Researcher: This site on a bacterial AMMECR1 domain-containing protein mixes greasy side chains with charged ones, so a nanobody has to cover the former without leaving the latter short of polar partners. Residues are numbered sequentially along each chain, not by an antibody scheme.

The target is: MRPLSRLIPFILFFSTGLQVYAGENGLARFREIRANPILKAELISIVEAALLRAFGEAAELPQPKAPELRAPLGVFVTAKKNGEVRGCVGTLHPLQVGLPWEIAANLKRALFLDPRHRPVRREEIAGMEFYLTTAADPKLVDRIESISPARDAILLKAGNKEAVVLPGEAKTLRYLLAFAKVKAGIKKGDHYRVYRLSSETIKVK

The starting nanobody is: QVQLQESGGGLVQAGGSLRLSCAASGSISSFLSVTWYRQAPGKQREWVATMFIFGTKVYASSVEGRFTLSRDNAKNTVYLQMNSLKPEDTAVYYCNLNRRSREYWGQGTQVTVSS

A model of the two together, with the target as the first chain:
């Protein structure tokens, strides 16, 4: 794969290096990481370092050699406090050169730039939980009433505008759709489609 | 320069318990992680457990459910509580601290589990 910086959006489906798997193989990668305590410990190391960096503290972001932890991958970061979503931001298609940088970027956005929530304070981190989710394999939804906001990962797409809502991020279908349209920049009158995604989640704090 | 002192090793019967300590000469609140390793004679060093700066803990499959990490920030000490010990747990246990890509190692403490 031969990316130029201007072509990164168009290369999101091609990924750097030997990775025919970017985006498409994220589900299997997450299952493998979750099942392997050494890989999971390395993933947690990335998240813990990214947390320090988000608050301006000195830490190097780990760059593991394992391809499952290094290759580019779109990822969602969910922060929870007292069982409730405190922030949830992510990417369906990778925007960074590798998974560690994708995690760090989306973690920072989940902490500070989710418009539904005020910025997270450093003192809250010890009592919070963190989850990473990757999603893929969109299947068109014919009947929108069949969506379960609690169980389904949902993609709204209108041309190049898109947004993902993870399971449990919205409590009702009406709010799910309204939130996804705002998040994607989908305007009244825009034709859009709704897809159900497969997803895999790892608890990392 | 940070110095580490492991303690709490010894001889114990199978099924018994020990608590290992890793005391640092400086604040442990500045380290990304604290990791325990062990090495039996003639074997490669084996990862046992890691505690991260924000309190996340990960254990090797062979010790999960039997070993528990904890910390005391005031004493700059991390503990490894080892319960239901087996002869296979016999090893020298090493503490490792990771700070900004630098690793610090203790001298090790011997744990011997008799049948």

What happens with Y to N at binder position 59, where the CDR2 tyrosine only grazes target P37?

Modeller: All structures and outcomes here are computed, not measured, and may be mistaken. This variant comes out level in the prediction. N59 also just brushes P37, so the ring probably adds little. The parent sequence, our best so far, keeps Y59.

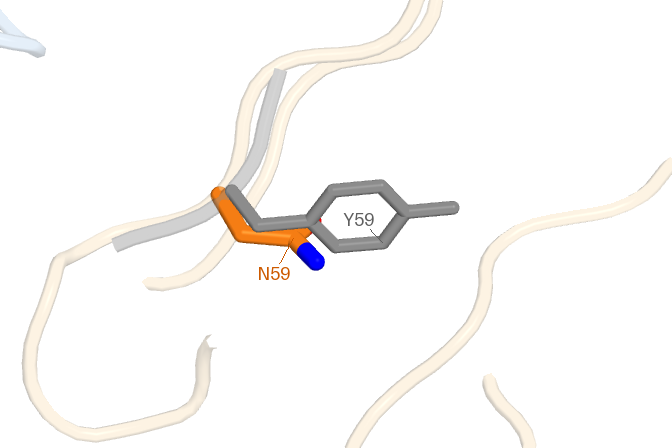
Y to N at position 59 has no target residue near enough to draw; close-ups show old side chains gray, new ones orange and target residues blue. Dashes in these pictures mark polar contacts in a single prediction; the text counts only contacts that most of the models share.

Researcher: And T to Y at position 56? This CDR2 threonine rests on target I44 and hydrogen-bonds to E48.

Modeller: That is expected to hurt badly, and T56 stays. The variant has no reliable placement on the target. A large ring probably cannot fit where threonine supplies both packing and a hydrogen bond.

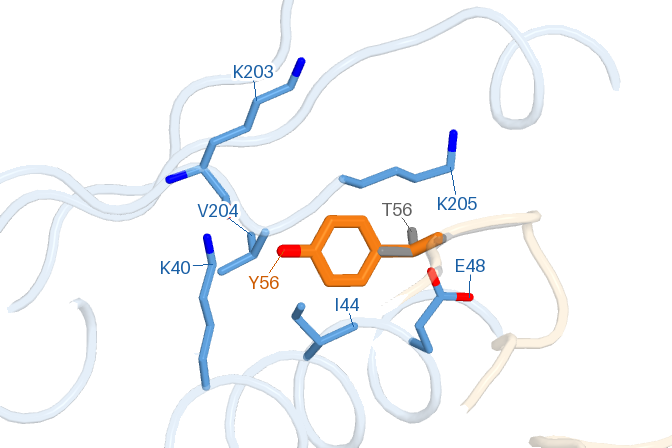
T to Y at position 56, overlaid on the parent's pose, near target I44, E48 and K205.

Researcher: In CDR3, R100 lightly touches target A58 and E60. What about R to N at position 100?

Modeller: It comes out ahead in the prediction and joins the parent sequence. N100 hydrogen-bonds to the backbone of target E60, and binder framework residue W47 gains contact with target A41. A short amide seems to suit this loop better than a long, flexible cation.

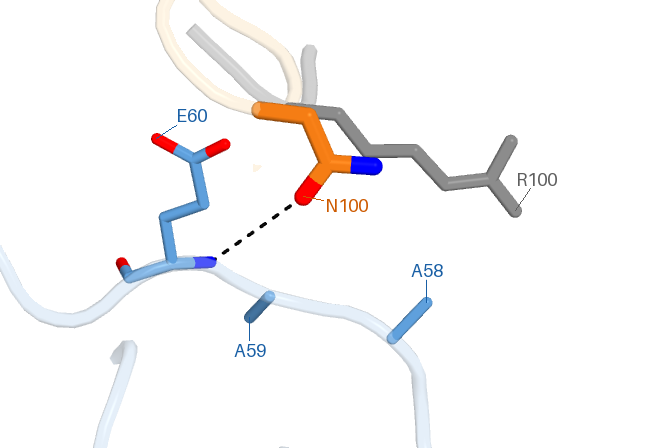
R to N at position 100, with target A58, A59 and E60.

Researcher: What about I to V at position 53, in CDR2, where isoleucine lies against target L52?

Modeller: The variant is more likely to bind, by the model, so V53 is kept. Valine touches the same leucine, and the contacts do not explain the gain.

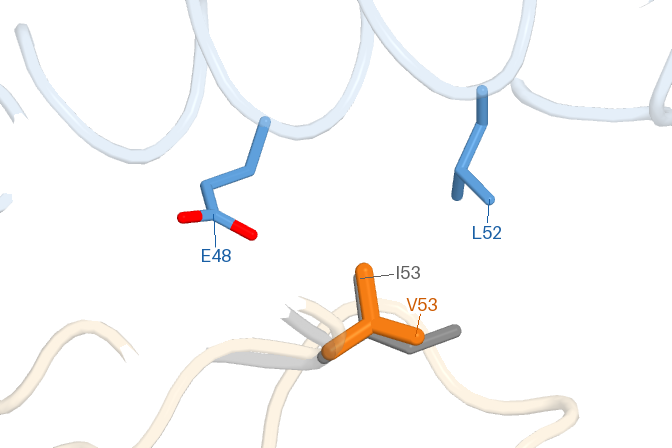
I to V at position 53, with target E48 and L52.

Researcher: L32 in CDR1 sits against target E48 and A49. How does L to M at position 32 fare?

Modeller: It falls far behind in the prediction and is dropped. Methionine reaches the same two residues, so the cause is unclear; leucine's branched shape may fit better.

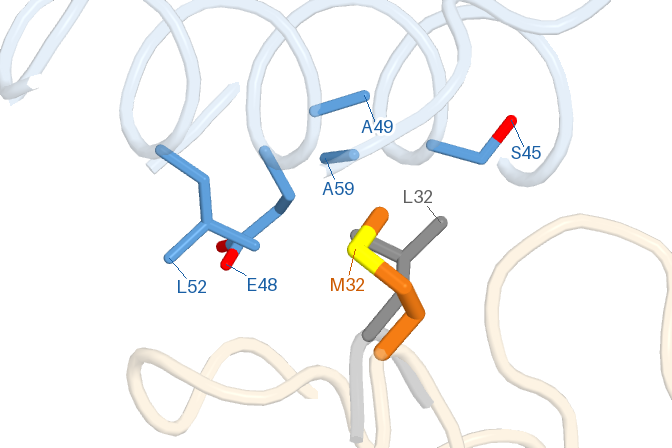
L to M at position 32, near target E48, A49 and L52.

Researcher: And L to Y at position 32, replacing that same leucine?

Modeller: The model makes this much less likely to bind, so L32 remains. Tyrosine keeps those contacts, reaches target L52 and hydrogen-bonds to the side chain and backbone of S45. However, binder N100 loses its bond to the target E60 backbone. The bulk may shift the nanobody, costing more than the new contacts repay.

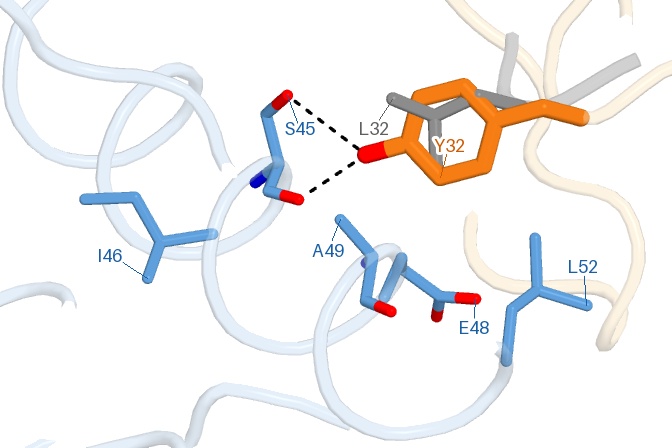
L to Y at position 32, near target S45, E48, A49 and L52.

Researcher: Consider S to N at position 30, V to I at position 53 and F to L at position 54 together. S30 has no steady partner, and V53 touches target L52. F54 nestles among target E48, L51, L52, R122, I125 and K205, with its backbone hydrogen-bonded to E48.

Modeller: The combination is expected to hurt greatly, and none of it is kept. No dependable pose emerges. Losing the well-surrounded ring is my main suspect, but the changes come together, and isoleucine is already the less favored residue at 53.

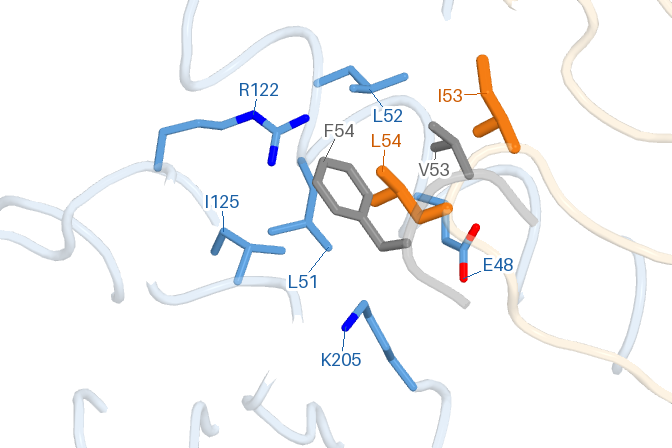
F to L at position 54 and V to I at position 53, near target L51, L52 and I125.

Researcher: In CDR3, what about S to G at position 101 with E to D at position 103? S101 touches and hydrogen-bonds to target E60, while E103 has no lasting contact.

Modeller: The pair is expected to help, and both enter the parent sequence. G101 only skims E60, and D103 has no steady partner either. Glycine might let the loop settle more comfortably, but the contacts offer no explanation, and neither change can be credited alone.

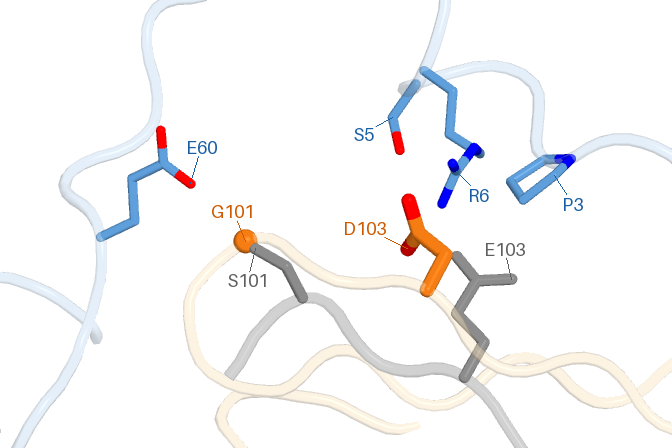
S to G at position 101 and E to D at position 103, with target P3, S5, R6 and E60.

Researcher: On this parent sequence, what does Y to N at position 59 do? The tyrosine still grazes target P37.

Modeller: It is expected to make no real difference, and Y59 stays. Asparagine makes the same marginal contact.

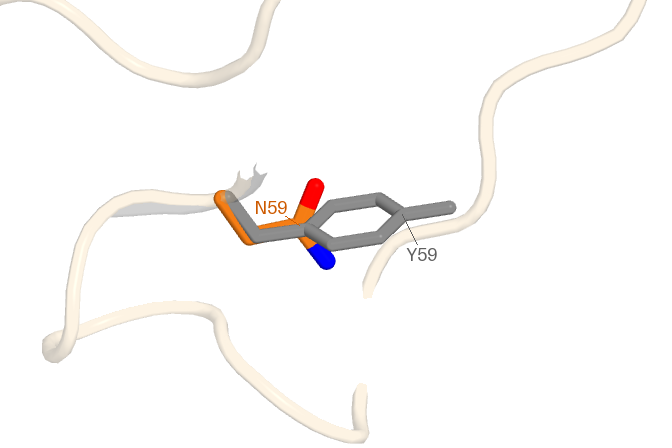
Y to N at position 59, with no target residue close enough to draw.

Researcher: Suppose Y to N at position 59 comes with G to D at position 55 and V to P at position 58, all in CDR2. Y59 brushes target P37, G55 has no steady contact, and V58 leans on target A41.

Modeller: This variant comes out ahead in the prediction, and all three carry forward. P58 covers target I44 as well as A41, D55 finds no steady partner, and N59 stays peripheral. Proline's compact ring may suit the helix surface. Since N59 alone is neutral, the gain probably comes from P58, D55 or both.

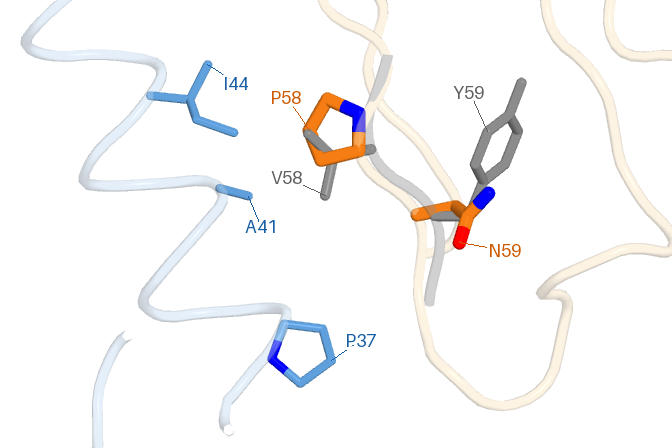
V to P at position 58 and Y to N at position 59, with target P37, A41 and I44.

Researcher: What about L to F at position 32, T to N at position 56 and G to V at position 101? L32 contacts target E48 and A49, T56 touches I44 and bonds to E48, and G101 skims E60.

Modeller: Together they are far less likely to bind, by the model, and are discarded. F32 adds target L52, and V101 presses on E60. N56 keeps the E48 bond, touches E48 and K205 and bonds to the V204 backbone, but leaves I44. Meanwhile binder W47 loses target P37, and binder F54 loses both its packing and its backbone bond with E48. The new contacts seem to displace established ones, though no single change can be blamed.

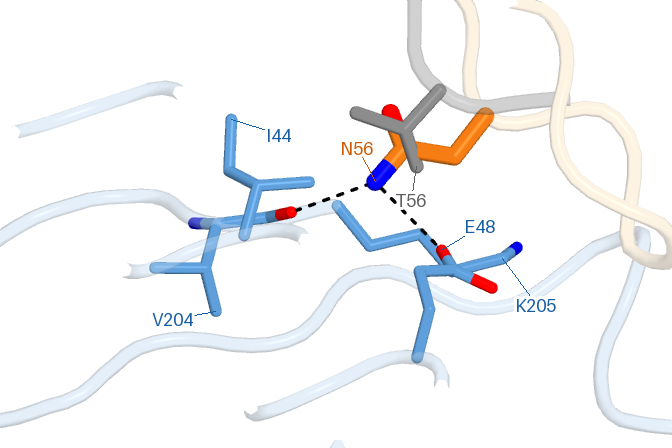
T to N at position 56, with target I44, E48, V204 and K205.

Researcher: How about F to K at position 54 alone? The ring lies among target L51, L52, I125, E48, R122 and K205.

Modeller: The prediction puts it far behind, with no trustworthy pose, so F54 stays. Lysine probably brings an unwelcome charge into a largely greasy pocket flanked by two positive residues.

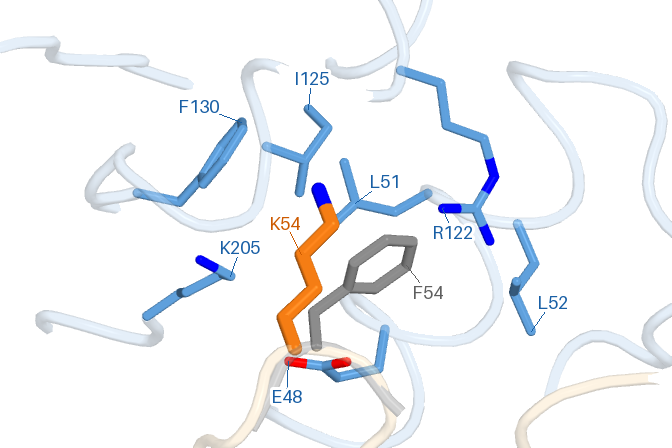
F to K at position 54, overlaid on the parent's pose, near target L51, L52, R122, I125 and K205.

Researcher: And P to Q at position 58, where proline covers target A41 and I44?

Modeller: Expect that to hurt considerably; P58 is retained. Glutamine keeps I44 but loses A41, although the binder's F54 backbone gains a hydrogen bond to target K205. Valine and proline both reach A41, suggesting that this spot suits a compact, nonpolar residue.

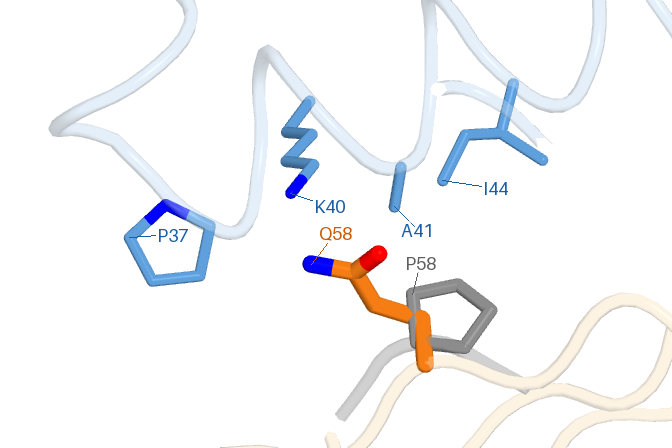
P to Q at position 58, near target A41 and I44.

Researcher: What of the reversal, N to Y at position 59? Asparagine hardly touches target P37.

Modeller: The two finish about even in the prediction, and N59 stays. Tyrosine makes equally faint contact, so this position seems to matter little.

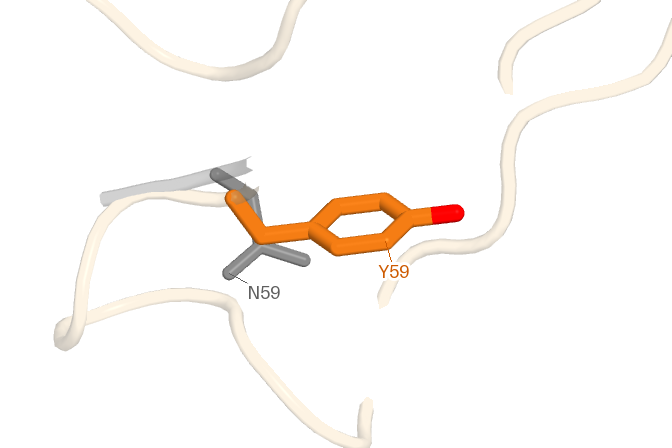
N to Y at position 59, with no target residue within drawing range.

Researcher: Take F to H at position 52 with N to Q at position 100. F52 in CDR2 lies across target I44, S45 and E48. N100 now touches target A58 and bonds to the backbone of A59 and E60.

Modeller: By the model, binding becomes much less likely, and both are rejected. The complex has no convincing arrangement. Histidine may be too polar for that helix face, or glutamine too long for those backbone bonds; this variant cannot separate them.

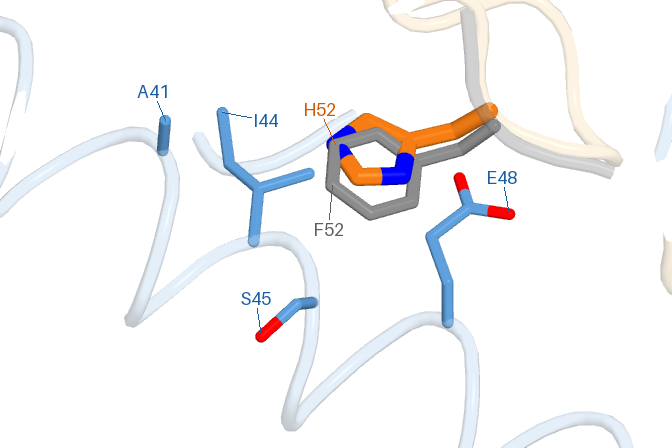
F to H at position 52, overlaid on the parent's pose, with target A41, I44, S45 and E48.

Researcher: What about F to M at position 54, in the pocket around target L51, L52 and I125?

Modeller: It is expected to hurt severely, leaving F54 in place. The pose is again uncertain. Methionine is nonpolar, so greasiness alone seems insufficient; the pocket probably favors a broad, rigid ring.

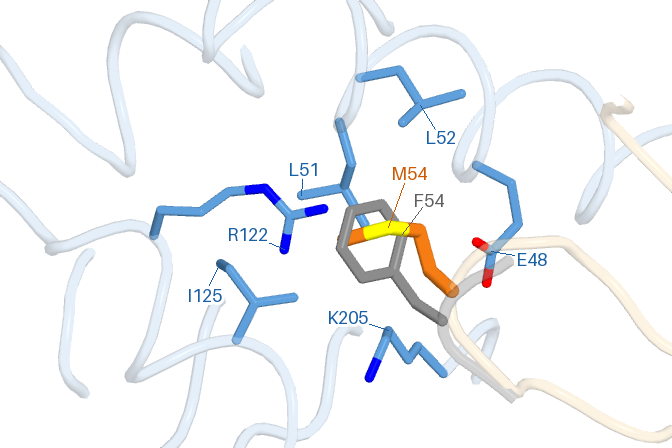
F to M at position 54, with target E48, L51, L52, R122, I125 and K205.

Researcher: And V to L at position 53 with F to L at position 54? Valine contacts target L52, beside the phenylalanine's pocket.

Modeller: That lands well behind in the prediction and is not kept. No reliable pose results. This fits the other replacements of F54, although L53 may contribute.

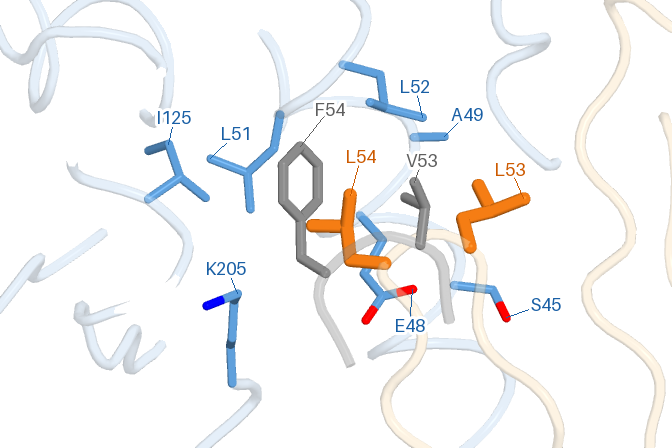
F to L at position 54 and V to L at position 53, near target E48, L51, L52 and I125.

Researcher: What does T to A at position 56 do, given threonine's contact with target I44 and bond to E48?

Modeller: The variant is far less likely to bind, by the model, so T56 stays. Alanine cannot make that hydrogen bond and only brushes target I44, E48 and V204. With tyrosine also disfavored, threonine's modest size and hydroxyl both appear to matter.

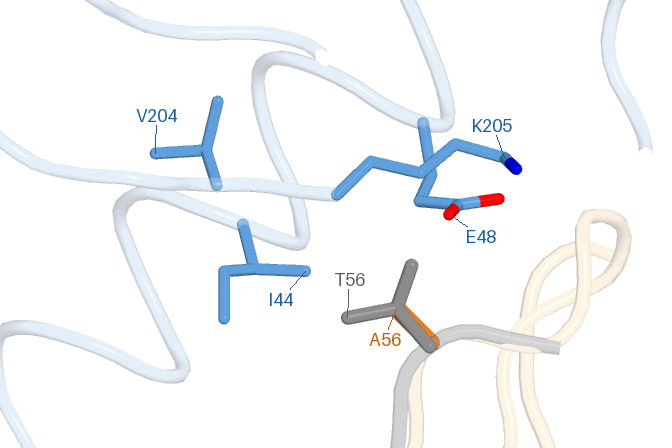
T to A at position 56, with target I44, E48, V204 and K205.

Researcher: Which design is best overall?

Modeller: The one carrying V53, D55, P58, N59, N100, G101 and D103. It comes out far ahead of the start in the prediction, with a confidently modelled interface.

Its sequence is: QVQLQESGGGLVQAGGSLRLSCAASGSISSFLSVTWYRQAPGKQREWVATMFVFDTKPNASSVEGRFTLSRDNAKNTVYLQMNSLKPEDTAVYYCNLNRNGRDYWGQGTQVTVSS

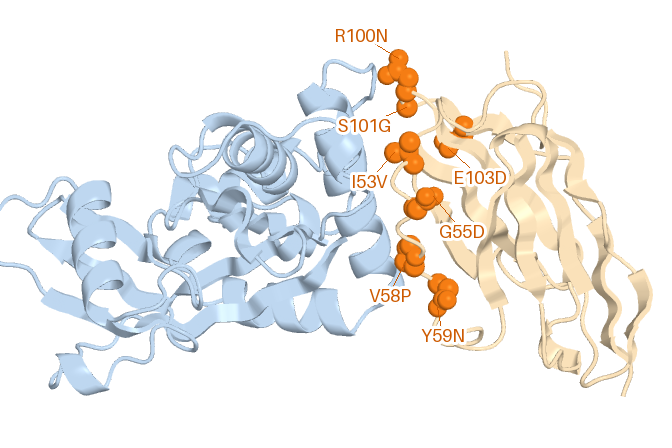
The final complex, with the target pale blue, the binder pale orange and side chains that differ from the start as orange spheres.

Researcher: So what does this target want from a binder?

Modeller: The predictions favor a close, mostly nonpolar fit led by CDR2. Binder F54 supplies an aromatic ring for the pocket around target L51, L52 and I125, while its backbone and T56 hydrogen-bond to target E48. Binder F52 and W47 lay rings along that helix, with leucine at 32, valine at 53 and a compact residue such as proline at 58 completing the fit. At binder position 100, a short amide suits the target's A59 and E60 backbone. Position 59 accepts tyrosine or asparagine.

The predictions argue against losing the ring at 54, putting much larger or smaller residues at 56, replacing leucine at 32 with methionine or a ring, and placing a long polar side chain at 58. Extra contacts appear to be a poor trade when they disturb existing ones.